# Nanobody variants against the flavin reductase HsaB

The target was HsaB, the reductase subunit of a flavin-dependent monooxygenase from Actinomycetes. Its site combined a helical face, a partly hydrophobic patch of strands and several arginines.

Target sequence: MTDTLTGTDLPELDPTLMRHVLGHFATGVVAITGIDPETGQPTGLAANSFTSVSLDPPLIAFCVAATSTSWPRVRAAGRYVVNILAAAQEPVCRQLAARGADKFQGLDWTPSPLGAPVLGECLAWIEAEPQAEHEAGDHTIVVSRVRSLHATDRDPLVFFRGRYGSLGTPR

Starting nanobody: QLQLVESGGGLVQAGGSMRLSCAASRNIKNMVVGWHRQAPGKQRELVAHIDDGITDYADSVKGRFTISRDNTKNTVYLQMNSLKVEDTAVYYCAADSDFGMDIDWGQGTQVTVSS

Backbone model:
Amino acid sequence: MTDTLTGTDLPELDPTLMRHVLGHFATGVVAITGIDPETGQPTGLAANSFTSVSLDPPLIAFCVAATSTSWPRVRAAGRYVVNILAAAQEPVCRQLAARGADKFQGLDWTPSPLGAPVLGECLAWIEAEPQAEHEAGDHTIVVSRVRSLHATDRDPLVFFRGRYGSLGTPR
Amino acid sequence: QLQLVESGGGLVQAGGSMRLSCAASRNIKNMVVGWHRQAPGKQRELVAHIDDGITDYADSVKGRFTISRDNTKNTVYLQMNSLKVEDTAVYYCAADSDFGMDIDWGQGTQVTVSS
């Protein structure tokens, strides 16, 4: 039997310091989009906790908050697109990050090969389906099997120290 | 589930002062909380945010606006001094619980600065 360490003797890290330090790791931004099976309408969420996992088999991962109201709807679709956002898509990200908003009002999209929403003008997109979920504190790590993908020549939307930015001149 | 209610907006003359309040429906101590604004015909922009004692301000308001919080009242404040006509906007309270990607918004309060 393997015991999980749960220690009242361990110092608790300050969430403010943790957010501050983690924000120094610059990321791209993704929109994870699917067709809500109950309504038949597109929905989605924003995330910056996206990563590659494996080439063989082809796997990606992202983290979703346990409190997300959008992820359960996207997960229920059984397939979704991870849209890697372009620099011009900061407004798209803000719309998908807002709770209680009409997520797709005014957004252009086309269906992926398996019918999930591909956002117009995105930098790249990855169509995937869930493979595994791992509870990890106040988030769930979602490992997904890649089914198809595509990339363009646009510049990325960047998230750094809690602010949106873009890629500077390459060095 | 988190509800944010702004108050304190209204009409003020240029050069005047105004204090906005944002009351949260539950404890916000461990959240990044702040104010954004949207002027007519413009995109919503960050004004100020606070994470515990760490504050950050838009360049356009530095030295004129001060964000603060009272965790015992679950309330965030924006003290606005030396107001300019350009500060006219709807001001929104926001609370971030997911690294910037899952934000609760208030319904906004109008601030109008007259010349």

All structures and binding changes here were computational predictions, not observations. Numbering is sequential along each chain.

Initially, binder aspartates formed salt bridges with target arginines: D51 with R19, D56 with R163, and both D102 and D104 with R99. In CDR3, F99 lay against target R19, L22 and H139, while M101 nestled among target residues including V29, C93 and F159.

## D52G

D52G rendered the binder more potent in predicted binding and was carried forward. In CDR2, D52 had rested on target T16, close to the negatively charged target D14. Glycine gave up most of that contact, and binder I54 settled against T16. Relief of charge repulsion probably explained the gain.

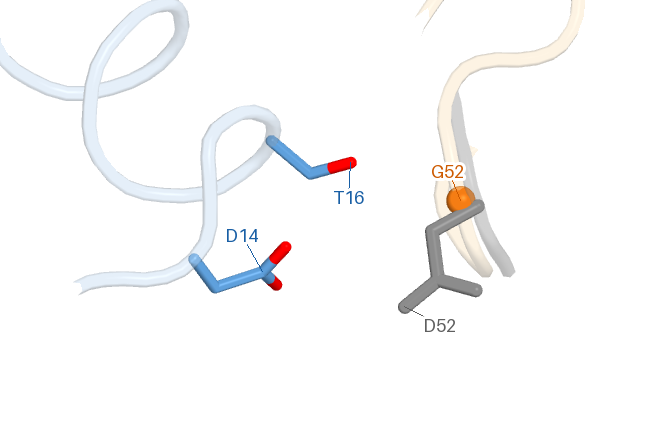
D52G beside target D14 and T16, with the old side chain in gray, the new residue in orange and the target's residues in blue. In every panel, a dashed line is a polar contact in that particular model; the description keeps to bonds found in a majority of the models.

## S97K

S97K yielded a binder expected to grip less firmly than the running best, and was set aside. The CDR3 serine had made no consistent contact, whereas lysine put a positive charge near target R99, suggesting repulsion in this background.

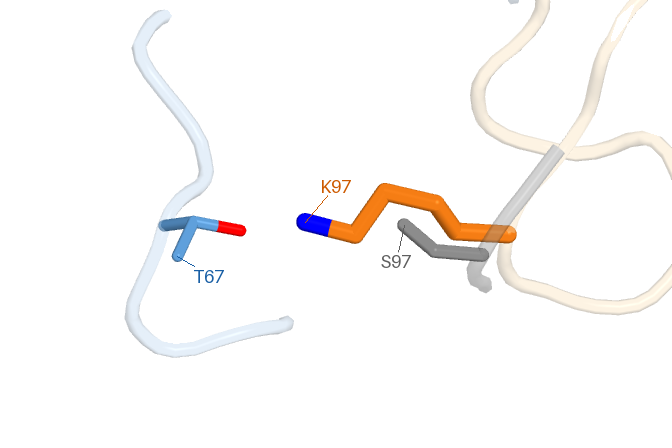
S97K shown with target T67.

## D56L+D102L

D56L+D102L greatly weakened the modelled interaction and was dropped. Leucine could not replace the salt bridges from CDR2 D56 to target R163 and from CDR3 D102 to target R99. Lost charge pairing was a plausible cause, but the variant could not be placed reliably, and neither mutation was tried alone.

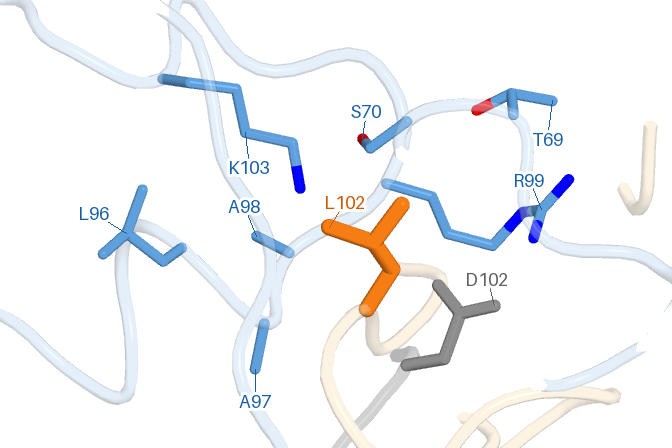
D102L laid onto the earlier design's pose, near target residues including A97, A98 and R99.

## N30K+V32W+D51H

Predicted affinity fell sharply following N30K+V32W+D51H, so the running best stood. Binder N30 and V32 in CDR1 and D51 in CDR2 had all engaged target R19, through a backbone hydrogen bond, packing and a salt bridge, respectively. Adding positive charge and bulk while removing the acid probably suited that arginine poorly, although the new binding geometry was uncertain.

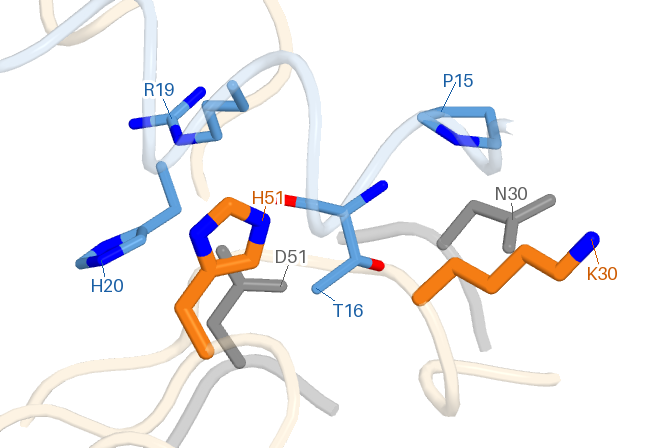
D51H and N30K with target P15, T16, R19 and H20.

## M31F+I103Y+D104Y

M31F+I103Y+D104Y made the binder more potent in the prediction and became part of the running best. In CDR3, Y104 traded the salt bridge with target R99 for a hydrogen bond and still packed there, as aromatic rings often do against arginine. Binder Y103 kept the backbone hydrogen bonds to target A97 and R99, while F31 in CDR1 had no stable contact. No single mutation could be credited.

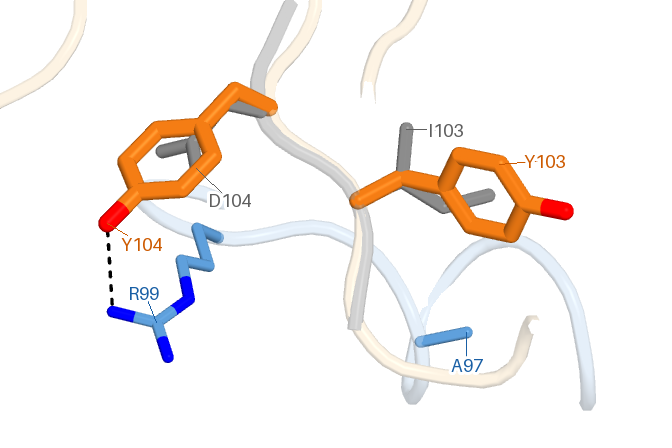
I103Y and D104Y with target A97 and R99.

## S97W+F99L

S97W+F99L gave a looser computed grip than the running best and was not kept. Binder W97 reached target P15 and formed hydrogen bonds with R19 and D138. However, binder L99 retained only target R19, losing the phenylalanine's packing against L22 and H139. The new contacts may not have compensated for the missing ring.

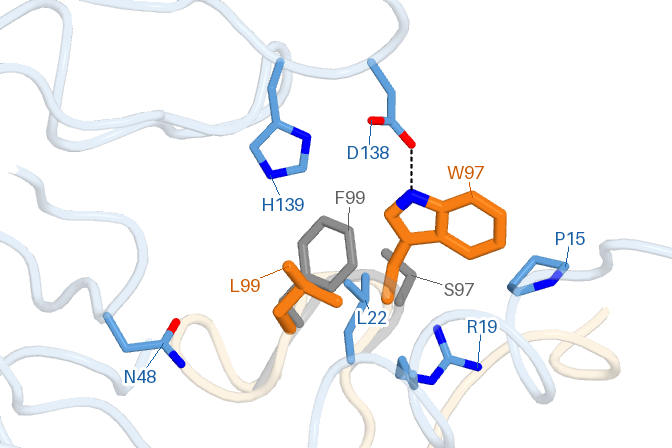
F99L and S97W among target P15, R19, L22, D138 and H139.

## D51E+S97D

D51E+S97D weakened the predicted interaction and was discarded. Binder D51 had bonded to target T16 and R19, but the longer glutamate engaged target H20 instead. Binder D97, like the serine, only grazed R19. This suggested that reach mattered at binder position 51 as well as charge.

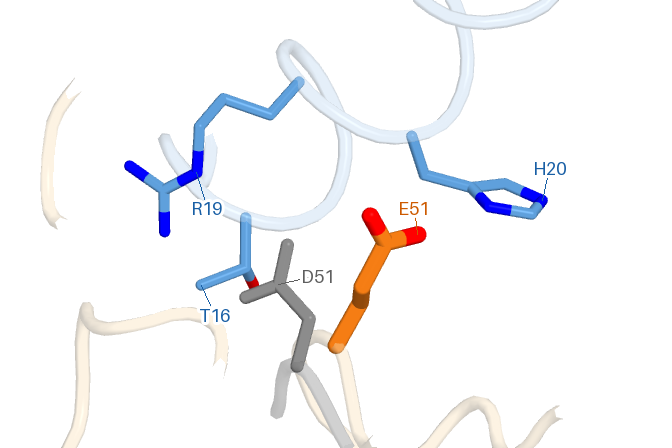
D51E with target T16, R19 and H20.

## I54S

Modelled affinity decreased steeply following I54S, so isoleucine stayed. This CDR2 side chain had packed against target T16 and H20, and serine held neither. Binder Y57 also lost a backbone hydrogen bond to target R163, and binder M101 lost contact with target C93. Bulk here probably helped seat the wider interface.

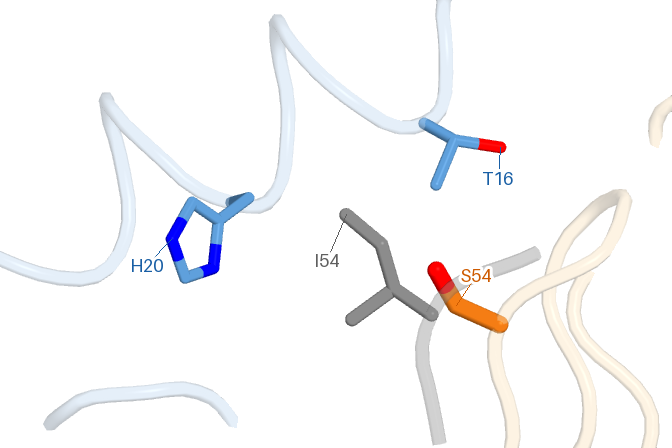
I54S with target T16 and H20.

## F31Y+H49K+Y103I

F31Y+H49K+Y103I rendered the binder less potent in computed binding and was dropped. Binder position 31 still lacked a lasting contact, position 49 in CDR2 still only brushed target R161 and G162, and I103 kept the backbone bonds. These local contacts did not explain the decline. Elsewhere, binder Q43 and F99 lost packing with target P91 and H139, respectively.

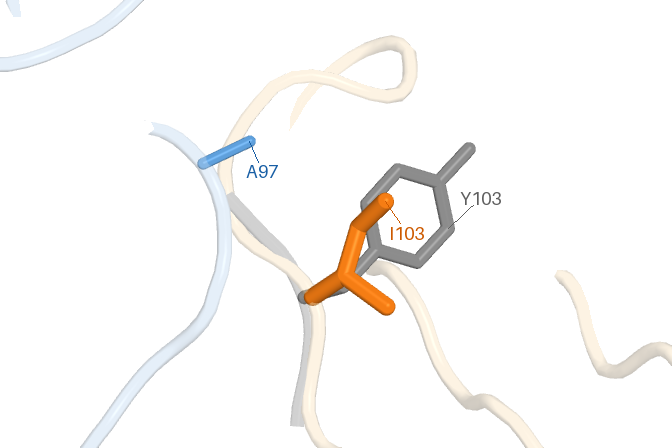
Y103I beside target A97.

## H49K+Y103E

H49K+Y103E yielded a binder predicted to grip about as firmly as the running best, which stayed in place. This time binder K49 hydrogen-bonded to the backbone of target R161 and G162. Binder E103 preserved the main-chain bonds to target A97 and R99, which evidently accommodated very different side chains.

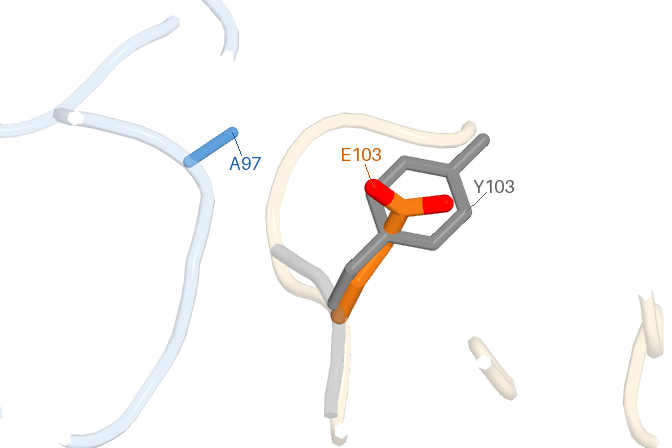
Y103E beside target A97.

## V32Q+S97K

V32Q+S97K strengthened the modelled interaction, and both mutations were carried forward. Binder Q32 packed against target R19 as valine had, while binder K97 and D98 gained backbone hydrogen bonds to that arginine. The lysine no longer sat near target R99, as it had when S97K alone was unfavorable. Its effect may have depended on the surrounding mutations, or Q32 may have supplied the gain.

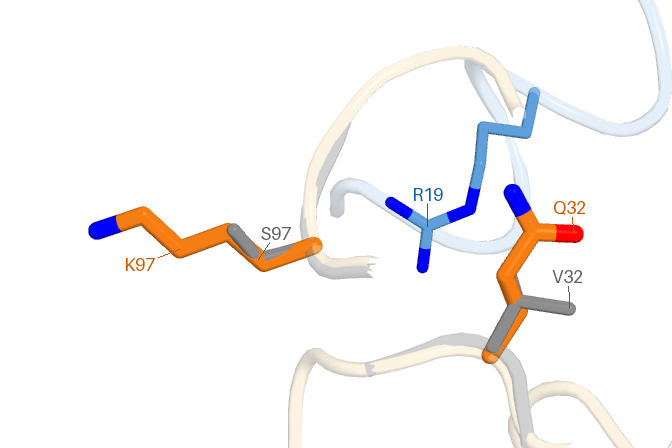
V32Q and S97K around target R19.

## G100M

Expected affinity dropped far below the running best following G100M, so glycine was retained. The CDR3 glycine had only skimmed target F159 and Y164. Methionine packed against target F159 and G162, but binder Q32 and D98 lost their contacts with target R19. A side chain here probably crowded the loop or altered its shape.

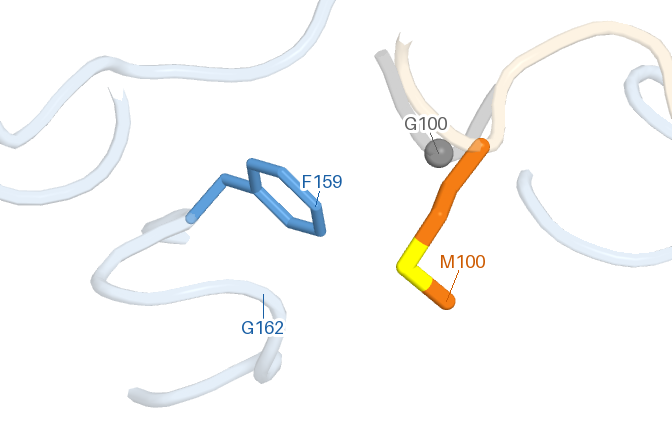
G100M with target F159 and G162.

## Q32N+H49D

Q32N+H49D left the binder less potent in the prediction and was set aside. The shorter N32 scarcely reached target R19, and binder D98 lost its backbone hydrogen bond there. Binder position 49 made no persistent contact before or after. Lost reach at position 32 was a likely contributor, though the added charge could also have mattered.

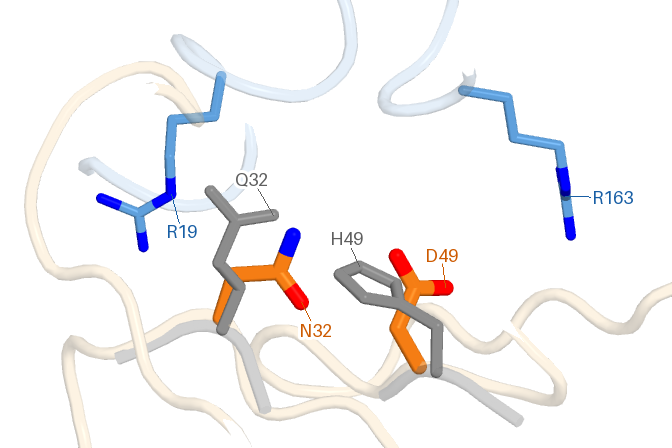
Q32N and H49D with target R19 and R163.

## F99L+Y103I

F99L+Y103I produced a binder modelled to grip far less firmly, and was discarded. Binder F99 had packed against target L22 and H139, whereas leucine made only glancing contacts. Binder I103 kept the backbone bonds. The contacts pointed to the missing phenylalanine ring, but each mutation had appeared in an earlier unfavorable variant and neither was isolated.

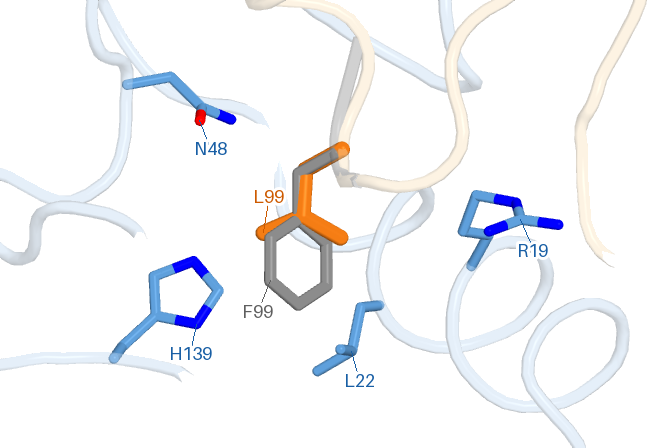
F99L among target R19, L22, N48 and H139.

## D51A

D51A on its own severely weakened the predicted interaction, so aspartate stayed. Alanine removed the hydrogen bond to target T16 and the salt bridge to target R19. Binder Q32 and D98 also lost their hold on R19, and binder F99 slipped off target L22. The aspartate appeared to organize contacts spanning all three CDRs.

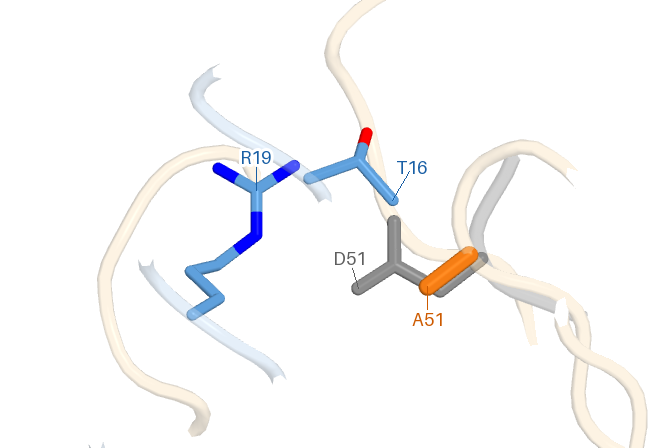
D51A with target T16 and R19.

## I54H+D102R

Computed affinity decreased following I54H+D102R, leaving the running best unchanged. Binder H54 still packed against target H20. Binder R102 gained packing with target A65 and hydrogen bonds to target T67, but replaced the salt bridge to target R99 with a like-charge pairing. Repulsion may have outweighed those additions, and binder D51 also lost its hydrogen bond to target T16.

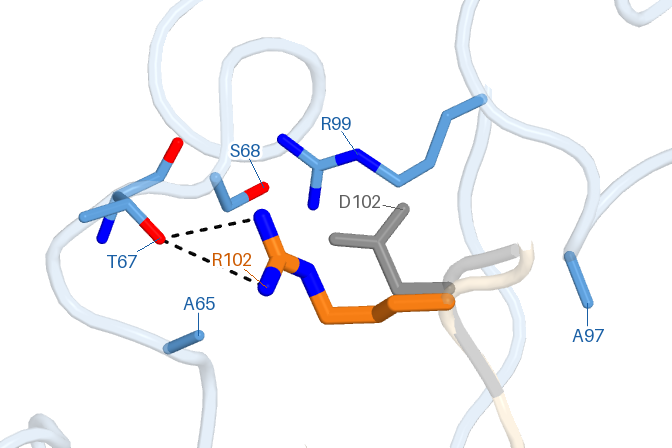
D102R with target A65, T67, S68, A97 and R99.

## D52G+M31F+I103Y+D104Y+V32Q+S97K

The best design overall combined these mutations. It was predicted to bind far better than the start, with a confidently modelled interface.

Final sequence: QLQLVESGGGLVQAGGSMRLSCAASRNIKNFQVGWHRQAPGKQRELVAHIDGGITDYADSVKGRFTISRDNTKNTVYLQMNSLKVEDTAVYYCAADKDFGMDYYWGQGTQVTVSS

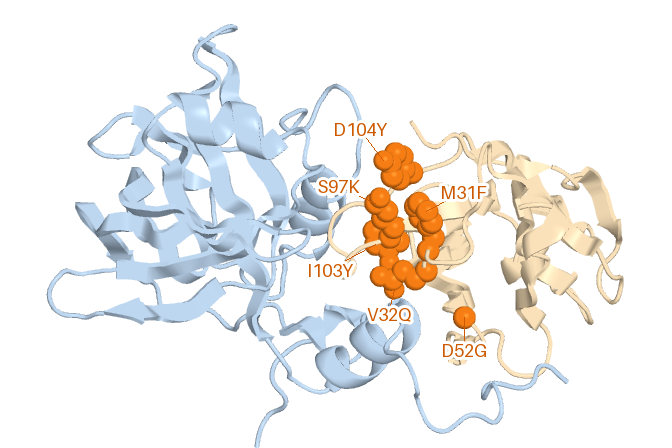
The final complex, with the target in pale blue, the binder in pale orange and side chains that differ from the start as orange spheres.

## What HsaB wants from a binder

The predictions favored a binder built around the target's arginines. Target R19 was best served by a short acid at binder position 51, supported by Q32 packing and backbone hydrogen bonds involving binder N30, K97 and D98. Target R163 paired with binder D56, and target R99 with binder D102 and Y104.

For packing, the favored binder had a bulky isoleucine at 54, an aromatic ring at 99 and methionine at 101, though that methionine was never varied. Glycine was preferred at 52 and 100. Position 103 bound through its backbone, although both variants that returned its tyrosine to isoleucine fared worse.

The predictions argued against an acid near target D14, a positive charge close to target R99, lengthening or removing the acid at binder position 51, shrinking 54 or 99, and adding bulk at 100. New contacts did not improve predicted binding when they came at the cost of the network around target R19.